# Shaping a nanobody against a bacterial DUF1318 protein

The target is a bacterial DUF1318 domain-containing protein.

Target sequence: MNRKGYLFWIMAALLATSFLFSTPVFAGDIKARMKSRLPKIVQLKAKGVIGETNDGFLAFVGAQKAEQDLVAAENEDRKKVYQAIAKQQGTSAKVVGQRRALQIAEKAQPGEWLQDAGGKWYRK

Starting nanobody (VHH), numbered sequentially rather than by an antibody scheme: QLQLVESGGGLVQAGGSLRLSCTASGSTFRMGWFRQGPGKEREFVAYIATSNGRTYYADSVKGRFTISRDNAKNTLYLQMNSLKSEDTAVYYCAAETDVDTLSLVWGKGTRVTVSS

This is the structural model for those sequences.
């Protein structure tokens, strides 16, 4: 059940970046890396180890720092995607990430950790 | 094809107020305002999610601007209070028309000039 929602989310995110063909050099590699990380990200979110920030990044919610390298790699790829979209849309990567955070919050499963506009953590 | 039509721009003295409107011709998921000042890059102003009314503001306008939406009229508003000369810009309505993309449809813009 939850996997259909996440697959839909990933497909939509990848379609948005594929529409912006202005960054073809690494678009395929980023897409593949993000897809490969998704199952672990879903598990970490379900365990409450990570949540989504209000600017579109993964962050550790508590003291447990499982899979730090995976989380860092995902955030690096998200930053590249946000930068590419920002350049095409005439805005900043920060703003694009904030828009993504709103989409993520609307689609998040009950119990997932999110941040409000002020940066306070809450569970959906 | 979705069309966005802005209105309500004009000349206003510093400290004054202005309300912008944007009427959408079809369904939207999230809507917002961006602006582009003279010689500047376009920047985010405010955004509202259609489903739950959650709002987000750029730090430069927080406390002075209020974004709202009238679902019955399919119209987005930006109430701008305590206007400053640095708020002078073309203000663009933008909308997300796809559930899971970051693509935007843009209006043609409405000009706001804040005189000192």
């Amino acid at each position: 059940m939850n996997r259909k929602g996440y697959l839909f989310w990933i497909m939509a995110a990848l379609l948005a970046t594929s529409f912006l063909f202005s960054t073809p050099v690494f678009a395929g590699d980023i897409k593949a890396r993000m897809k490969s990380r998704l199952p672990k990200i879903v598990q970490l979110k379900a365990k409450g180890v990570i949540g989504e920030t209000n600017d579109g990044f993964l962050a550790f919610v508590g003291a447990q720092k499982a899979e730090q390298d995976l989380v860092a790699a995902e955030n690096e790829d998200r930053k590249k995607v946000y930068q590419a979209i920002a350049k095409q849309q005439g805005t900043s990567a920060k703003v694009v990430g904030q828009r993504r955070a709103l989409q993520i919050a609307e689609k998040a499963q009950p119990g997932e950790w999110l941040q409000d506009a002020g940066g306070k953590w809450y569970r959906k | 094809q979705l069309q966005l039509v802005e209105s309500g721009g004009g000349l206003v003295q510093a400290g004054g107020s202005l309300r912008l409107s944007c009427t959408a011709s079809g369904s939207t998921f999230r809507m917002g305002w961006f602006r582009q000042g003279p010689g500047k890059e376009r920047e985010f102003v405010a955004y509202i999610a259609t489903s739950n009314g959650r709002t987000y503001y750029a730090d430069s306008v927080k406390g002075r601007f209020t974004i709202s939406r009238d679902n019955a009229k399919n119209t987005l508003y930006l109430q701008m209070n305590s206007l400053k000369s640095e708020d002078t810009a073309v203000y663009y309505c933008a909308a997300e028309t796809d559930v899971d993309t970051l693509s935007l449809v843009w209006g043609k813009g409405t000009r706001v000039t804040v005189s000192s």

All structures and binding outcomes here are computed predictions, not assay measurements.

## The long binding loop and the target's helices

The first variant carries A49K, E96W and D100L. In simulations of the complex, it is predicted to bind far less favorably than its parent sequence, the starting nanobody. In the parent, binder Glu96 and Asp100 form salt bridges with target Arg99 and Lys107, respectively. Removing both acids while adding a lysine plausibly suits this basic surface poorly, though the variant has no reliable structure to inspect.

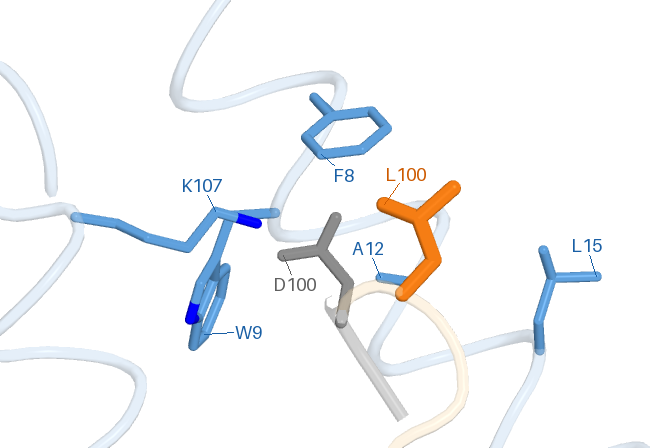
D100L overlaid on the parent pose near target Trp9, Leu15 and Lys107, with the old side chain gray, the new one orange and target residues blue. Throughout, dashed lines are the polar contacts of just the one model drawn; some don't hold up in repeat predictions, and the text doesn't count them.

Next come R54L, D100F and L102Y, which the modeled complex suggests greatly loosen binding. The parent's Leu102 nestles against target Ile85, Arg99 and Arg100. Tyrosine may be too bulky there, and phenylalanine cannot replace the salt bridge to target Lys107. With the variant's placement uncertain, both explanations remain guesses.

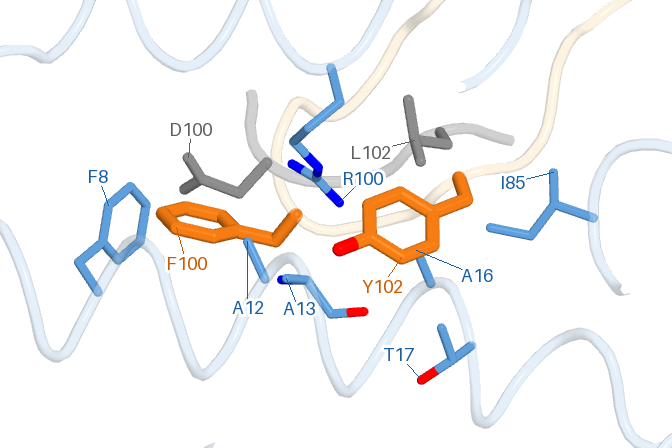
L102Y and D100F overlaid on the parent pose near target Ala16, Ile85 and Arg100.

After R30H, S103T and L104A, predicted affinity improves. The binder shifts, and its Thr103 rests against target Ile85 and Gln89, where serine made little contact. Binder Ala104 stays against target Arg99 and gains a backbone hydrogen bond to target Gln89, perhaps because a smaller side chain lets the main chain approach. The predicted gain comes despite the loss of binder Arg30's salt bridge to target Glu106, and this variant becomes the parent sequence.

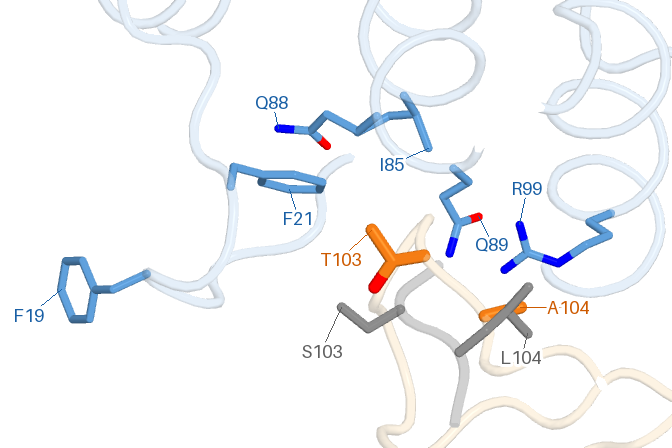
S103T and L104A beside target Ile85, Gln89 and Arg99.

In this model, H30R, E96D and A104L appear to leave the binder much worse at binding. No dependable pose emerges. Two of the substitutions undo recent changes, while the third shortens binder Glu96, which hydrogen-bonds to target Gln103. Their effects cannot be separated.

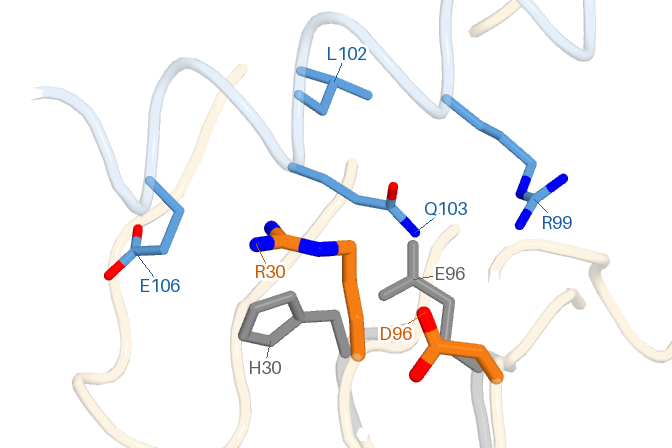
H30R and E96D overlaid on the parent pose near target Arg99, Gln103 and Glu106.

With V99P and T101S, the predicted interaction benefits greatly. Binder Val99 only grazes target Lys107, whereas Pro99 makes a backbone hydrogen bond to target Gln103. Binder Ser101 keeps threonine's backbone bond to that same glutamine, although binder Thr103 loses one to target Arg99. Proline restricts the backbone and may hold the loop in a suitable shape. This variant is now the parent sequence.

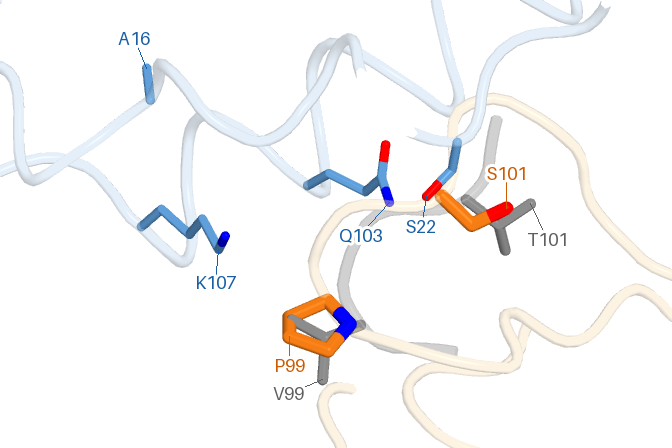
V99P and T101S beside target Ser22, Gln103 and Lys107.

The combination Y56F, E96D and L102V is likely a large setback. Without its hydroxyl, binder residue 56 loses its hydrogen bond to target Glu106. Binder Val102 still meets target Phe19 and Ile85 but no longer reaches Arg100. Binder Asp96 keeps glutamate's polar bonds but loses its snug fit against target Gln103. Each substitution looks conservative, yet each gives up some contact.

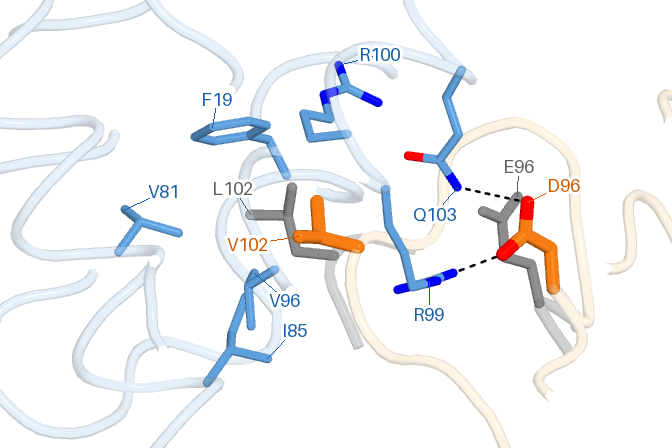
L102V and E96D among target Phe19, Ile85, Arg99, Arg100 and Gln103.

## Around target Glu106 and Gln89

The H30R, A49R and T50V variant is predicted to bind less favorably than the parent sequence. Binder Arg49 gains a salt bridge to target Glu106, but binder Asn52 and Tyr56 lose their hydrogen bonds to it. Binder Arg30 touches target Gln103, and binder position 50 makes no lasting contact either way. The new charge pair may displace more useful partners.

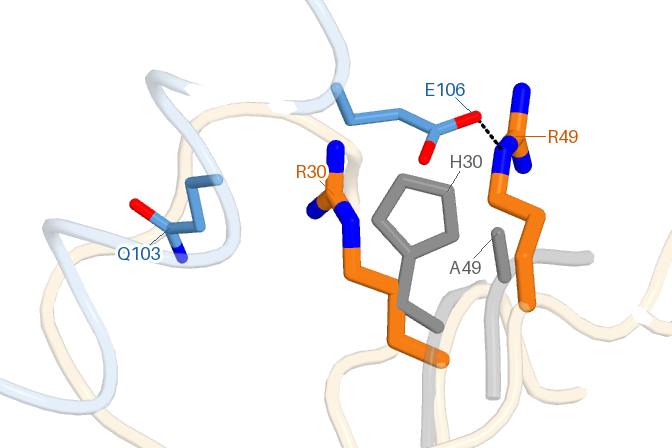
H30R and A49R beside target Gln103 and Glu106.

For N52D, T103Q and A104G, the modeled complex suggests much looser binding. Binder Asp52 loses asparagine's hydrogen bond to target Glu106, plausibly through charge repulsion. Binder Gln103 and Gly104 only brush the region around target Gln89, where threonine and alanine sit closely. The binder shifts and its His30 and Ser51 bond to target Glu106, apparently without making up the loss.

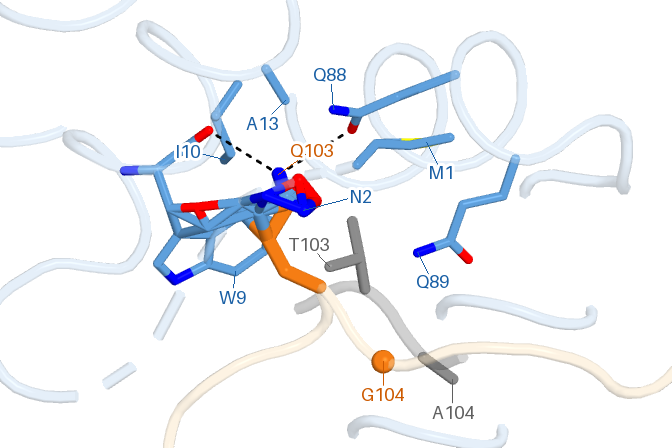
T103Q and A104G near target Gln88 and Gln89, with the parent overlaid on the variant's pose.

After P99V and A104L, predicted affinity is sharply reduced. Both restore starting residues, and both still touch the target, but their backbone hydrogen bonds to target Gln103 and Gln89 disappear. The binder moves, and its Ala49 and Asn52 lose hold of target Glu106. Positions 99 and 104 may therefore help seat the whole nanobody.

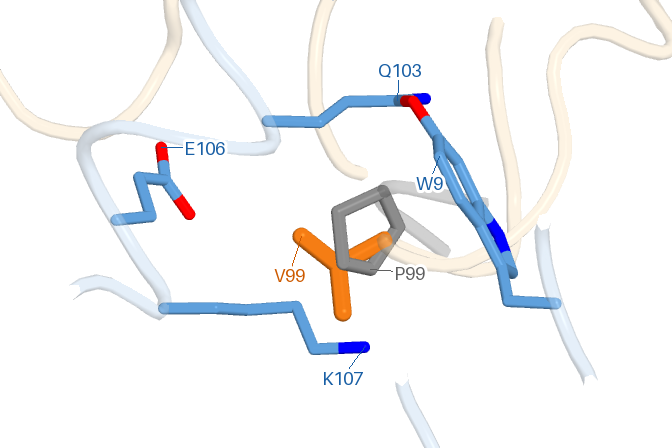
P99V near target Gln103 and Lys107, with the parent overlaid on the variant's pose.

In this model, E96Q, T103M and A104Q appear to make a far poorer binder, with no trustworthy placement. Neutral glutamine cannot reproduce binder Glu96's salt bridge to target Arg99. Longer side chains at binder positions 103 and 104 may also crowd target Gln89.

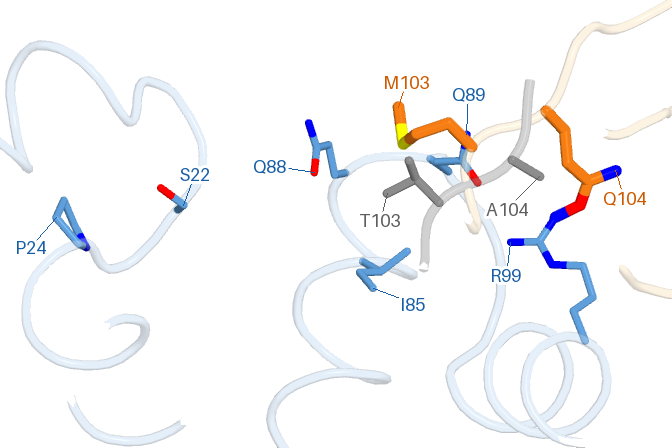
T103M and A104Q beside target Ile85, Gln89 and Arg99.

With H30R and A104S, the predicted interaction suffers badly, and the binder cannot be placed reliably. The parent's His30 hardly meets the target, while its Ala104 lies against target Arg99. Serine's hydroxyl might be unwelcome there, but the contacts do not explain so large a loss.

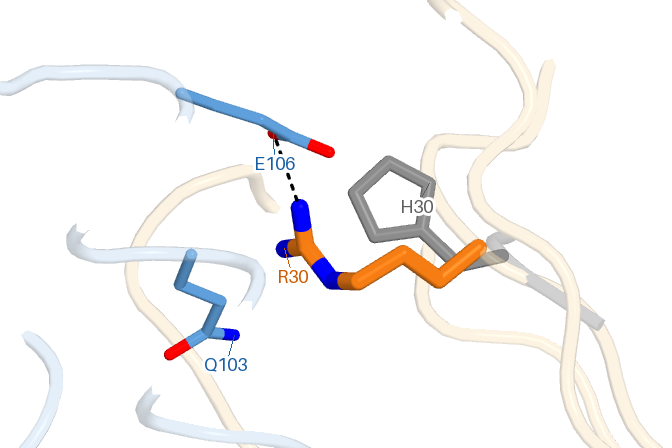
H30R beside target Gln103 and Glu106.

## Target Lys107 and the neighboring surface

Together, Y47N, P99R and D100F are likely a major setback. They remove the binder's aromatic ring lying against target Leu102, the loop's proline and the acid paired with target Lys107. They also put a positive charge near that lysine. Any of these could matter, and there is no convincing pose to distinguish them.

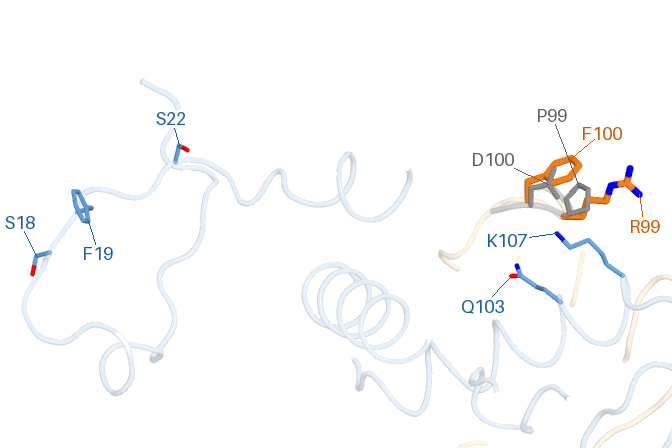
P99R and D100F near target Phe19, Gln103 and Lys107.

Simulated with the target, the Y56R, E96D and D100R variant is predicted to bind less favorably than the parent sequence. Reversing the charge at binder position 100 breaks the salt bridge to target Lys107. Binder Arg56 trades a hydrogen bond with target Glu106 for one with target Tyr122. Binder Asp96 again keeps its polar bonds while fitting less closely against target Gln103.

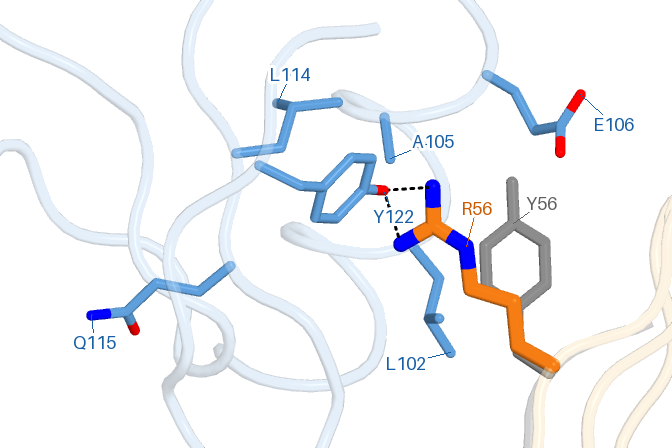
Y56R among target Leu102, Glu106 and Tyr122.

The modeled complex suggests that H30R, D98G and T103Y loosen binding. Locally there are gains: binder Arg30 forms a salt bridge with target Glu106, and binder Tyr103 hydrogen-bonds to target Gln88. However, binder Asn52 and Tyr56 again lose their bonds to target Glu106, which may outweigh those gains. Glycine at binder position 98 sacrifices little contact but could make the loop floppier.

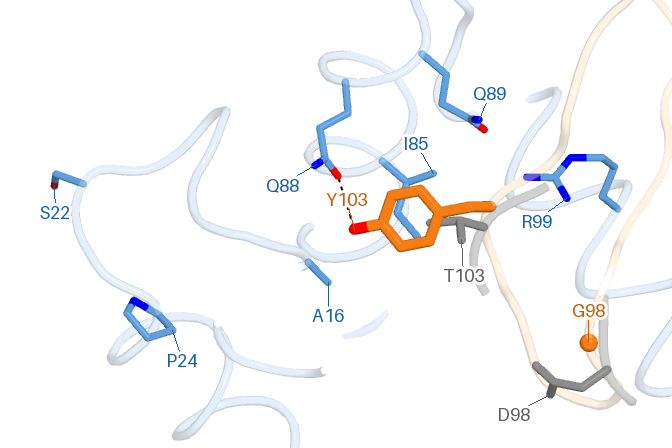
T103Y and D98G with target Ile85, Gln88, Gln89 and Arg99.

Following P99H and D100F, computed affinity is greatly reduced. Binder His99 hydrogen-bonds to target Lys107, but proline's backbone bond to target Gln103 is gone, as is aspartate's salt bridge to the lysine. Binder Phe100 finds little to touch. Binder Asn52 and Tyr56 also release target Glu106, suggesting that changes in this loop spread across the interface.

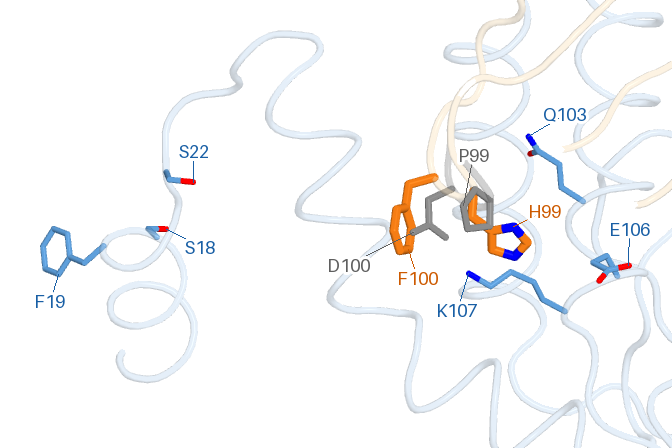
P99H and D100F near target Gln103, Glu106 and Lys107.

## The loop against target Arg99 and Gln103

In this model, S101P and A104L appear to leave the nanobody much worse at binding. The backbone hydrogen bond from binder position 101 to target Gln103 disappears, possibly because proline has no amide hydrogen to donate. Binder Leu104 again lacks alanine's backbone bond to target Gln89. The pose changes, taking binder Phe34 and Arg42 off target Val95.

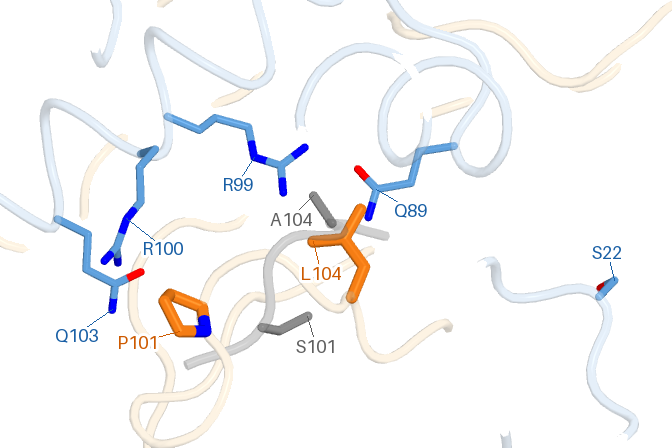
S101P and A104L near target Gln89, Arg99 and Gln103, with the parent overlaid on the variant's pose.

With N52D, D100G and L102W, the predicted interaction suffers severely, and no clear binding arrangement emerges. The parent's Leu102 fits among target Phe19, Ile85 and Arg100, where tryptophan may be too large. The other substitutions put an acid beside target Glu106 and remove the one paired with target Lys107, so the cause could be shared.

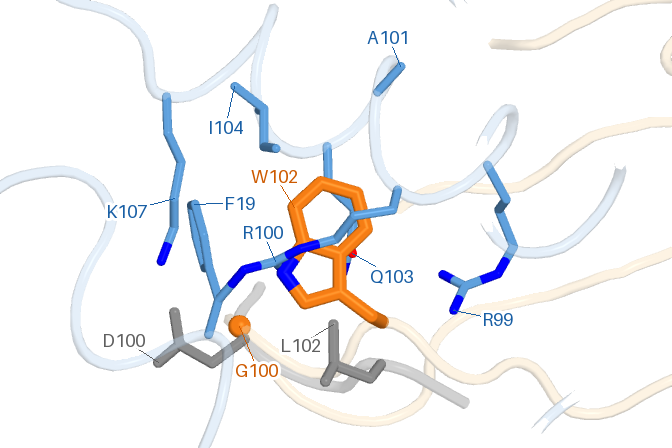
L102W and D100G overlaid on the parent pose near target Phe19, Arg100 and Lys107.

## The whole interface

The best design carries R30H, V99P, T101S, S103T and L104A. It is predicted to bind far better than the starting nanobody, with moderate confidence in the modeled interface.

Final sequence: QLQLVESGGGLVQAGGSLRLSCTASGSTFHMGWFRQGPGKEREFVAYIATSNGRTYYADSVKGRFTISRDNAKNTLYLQMNSLKSEDTAVYYCAAETDPDSLTAVWGKGTRVTVSS

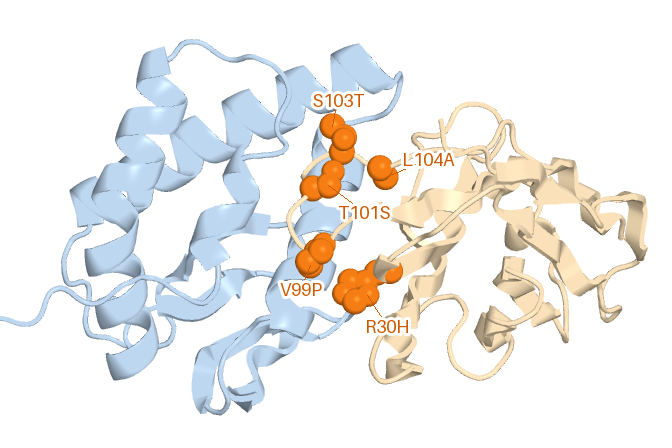
The final complex, with the target pale blue, the binder pale orange and side chains that differ from the start as orange spheres.

Because every variant combines substitutions, preferences at single positions are inferences. The predictions favor acids facing the target's basic residues: binder Glu96 with target Arg99, and binder Asp100 with target Lys107. Around target Glu106 they favor neutral hydrogen-bond donors, binder Asn52 and Tyr56. Binder Phe34, Phe44 and Tyr47 provide aromatic cover for target Val95 and Leu102.

In the binder's long loop, the predictions favor Pro99 and Ser101, whose backbones bond to target Gln103, and a medium-sized hydrophobic Leu102 against target Phe19 and Ile85. Compact Thr103 and small Ala104 complete the binder's fit beside target Gln89.

The predictions disfavor variants that remove or shorten those acids, place an acid at binder position 52, restore arginine at 30, resize the leucine at 102 or replace the alanine at 104. Above all, they favor keeping the backbone hydrogen bonds to target Gln89 and Gln103 and the network around target Glu106 over adding new contacts at their expense.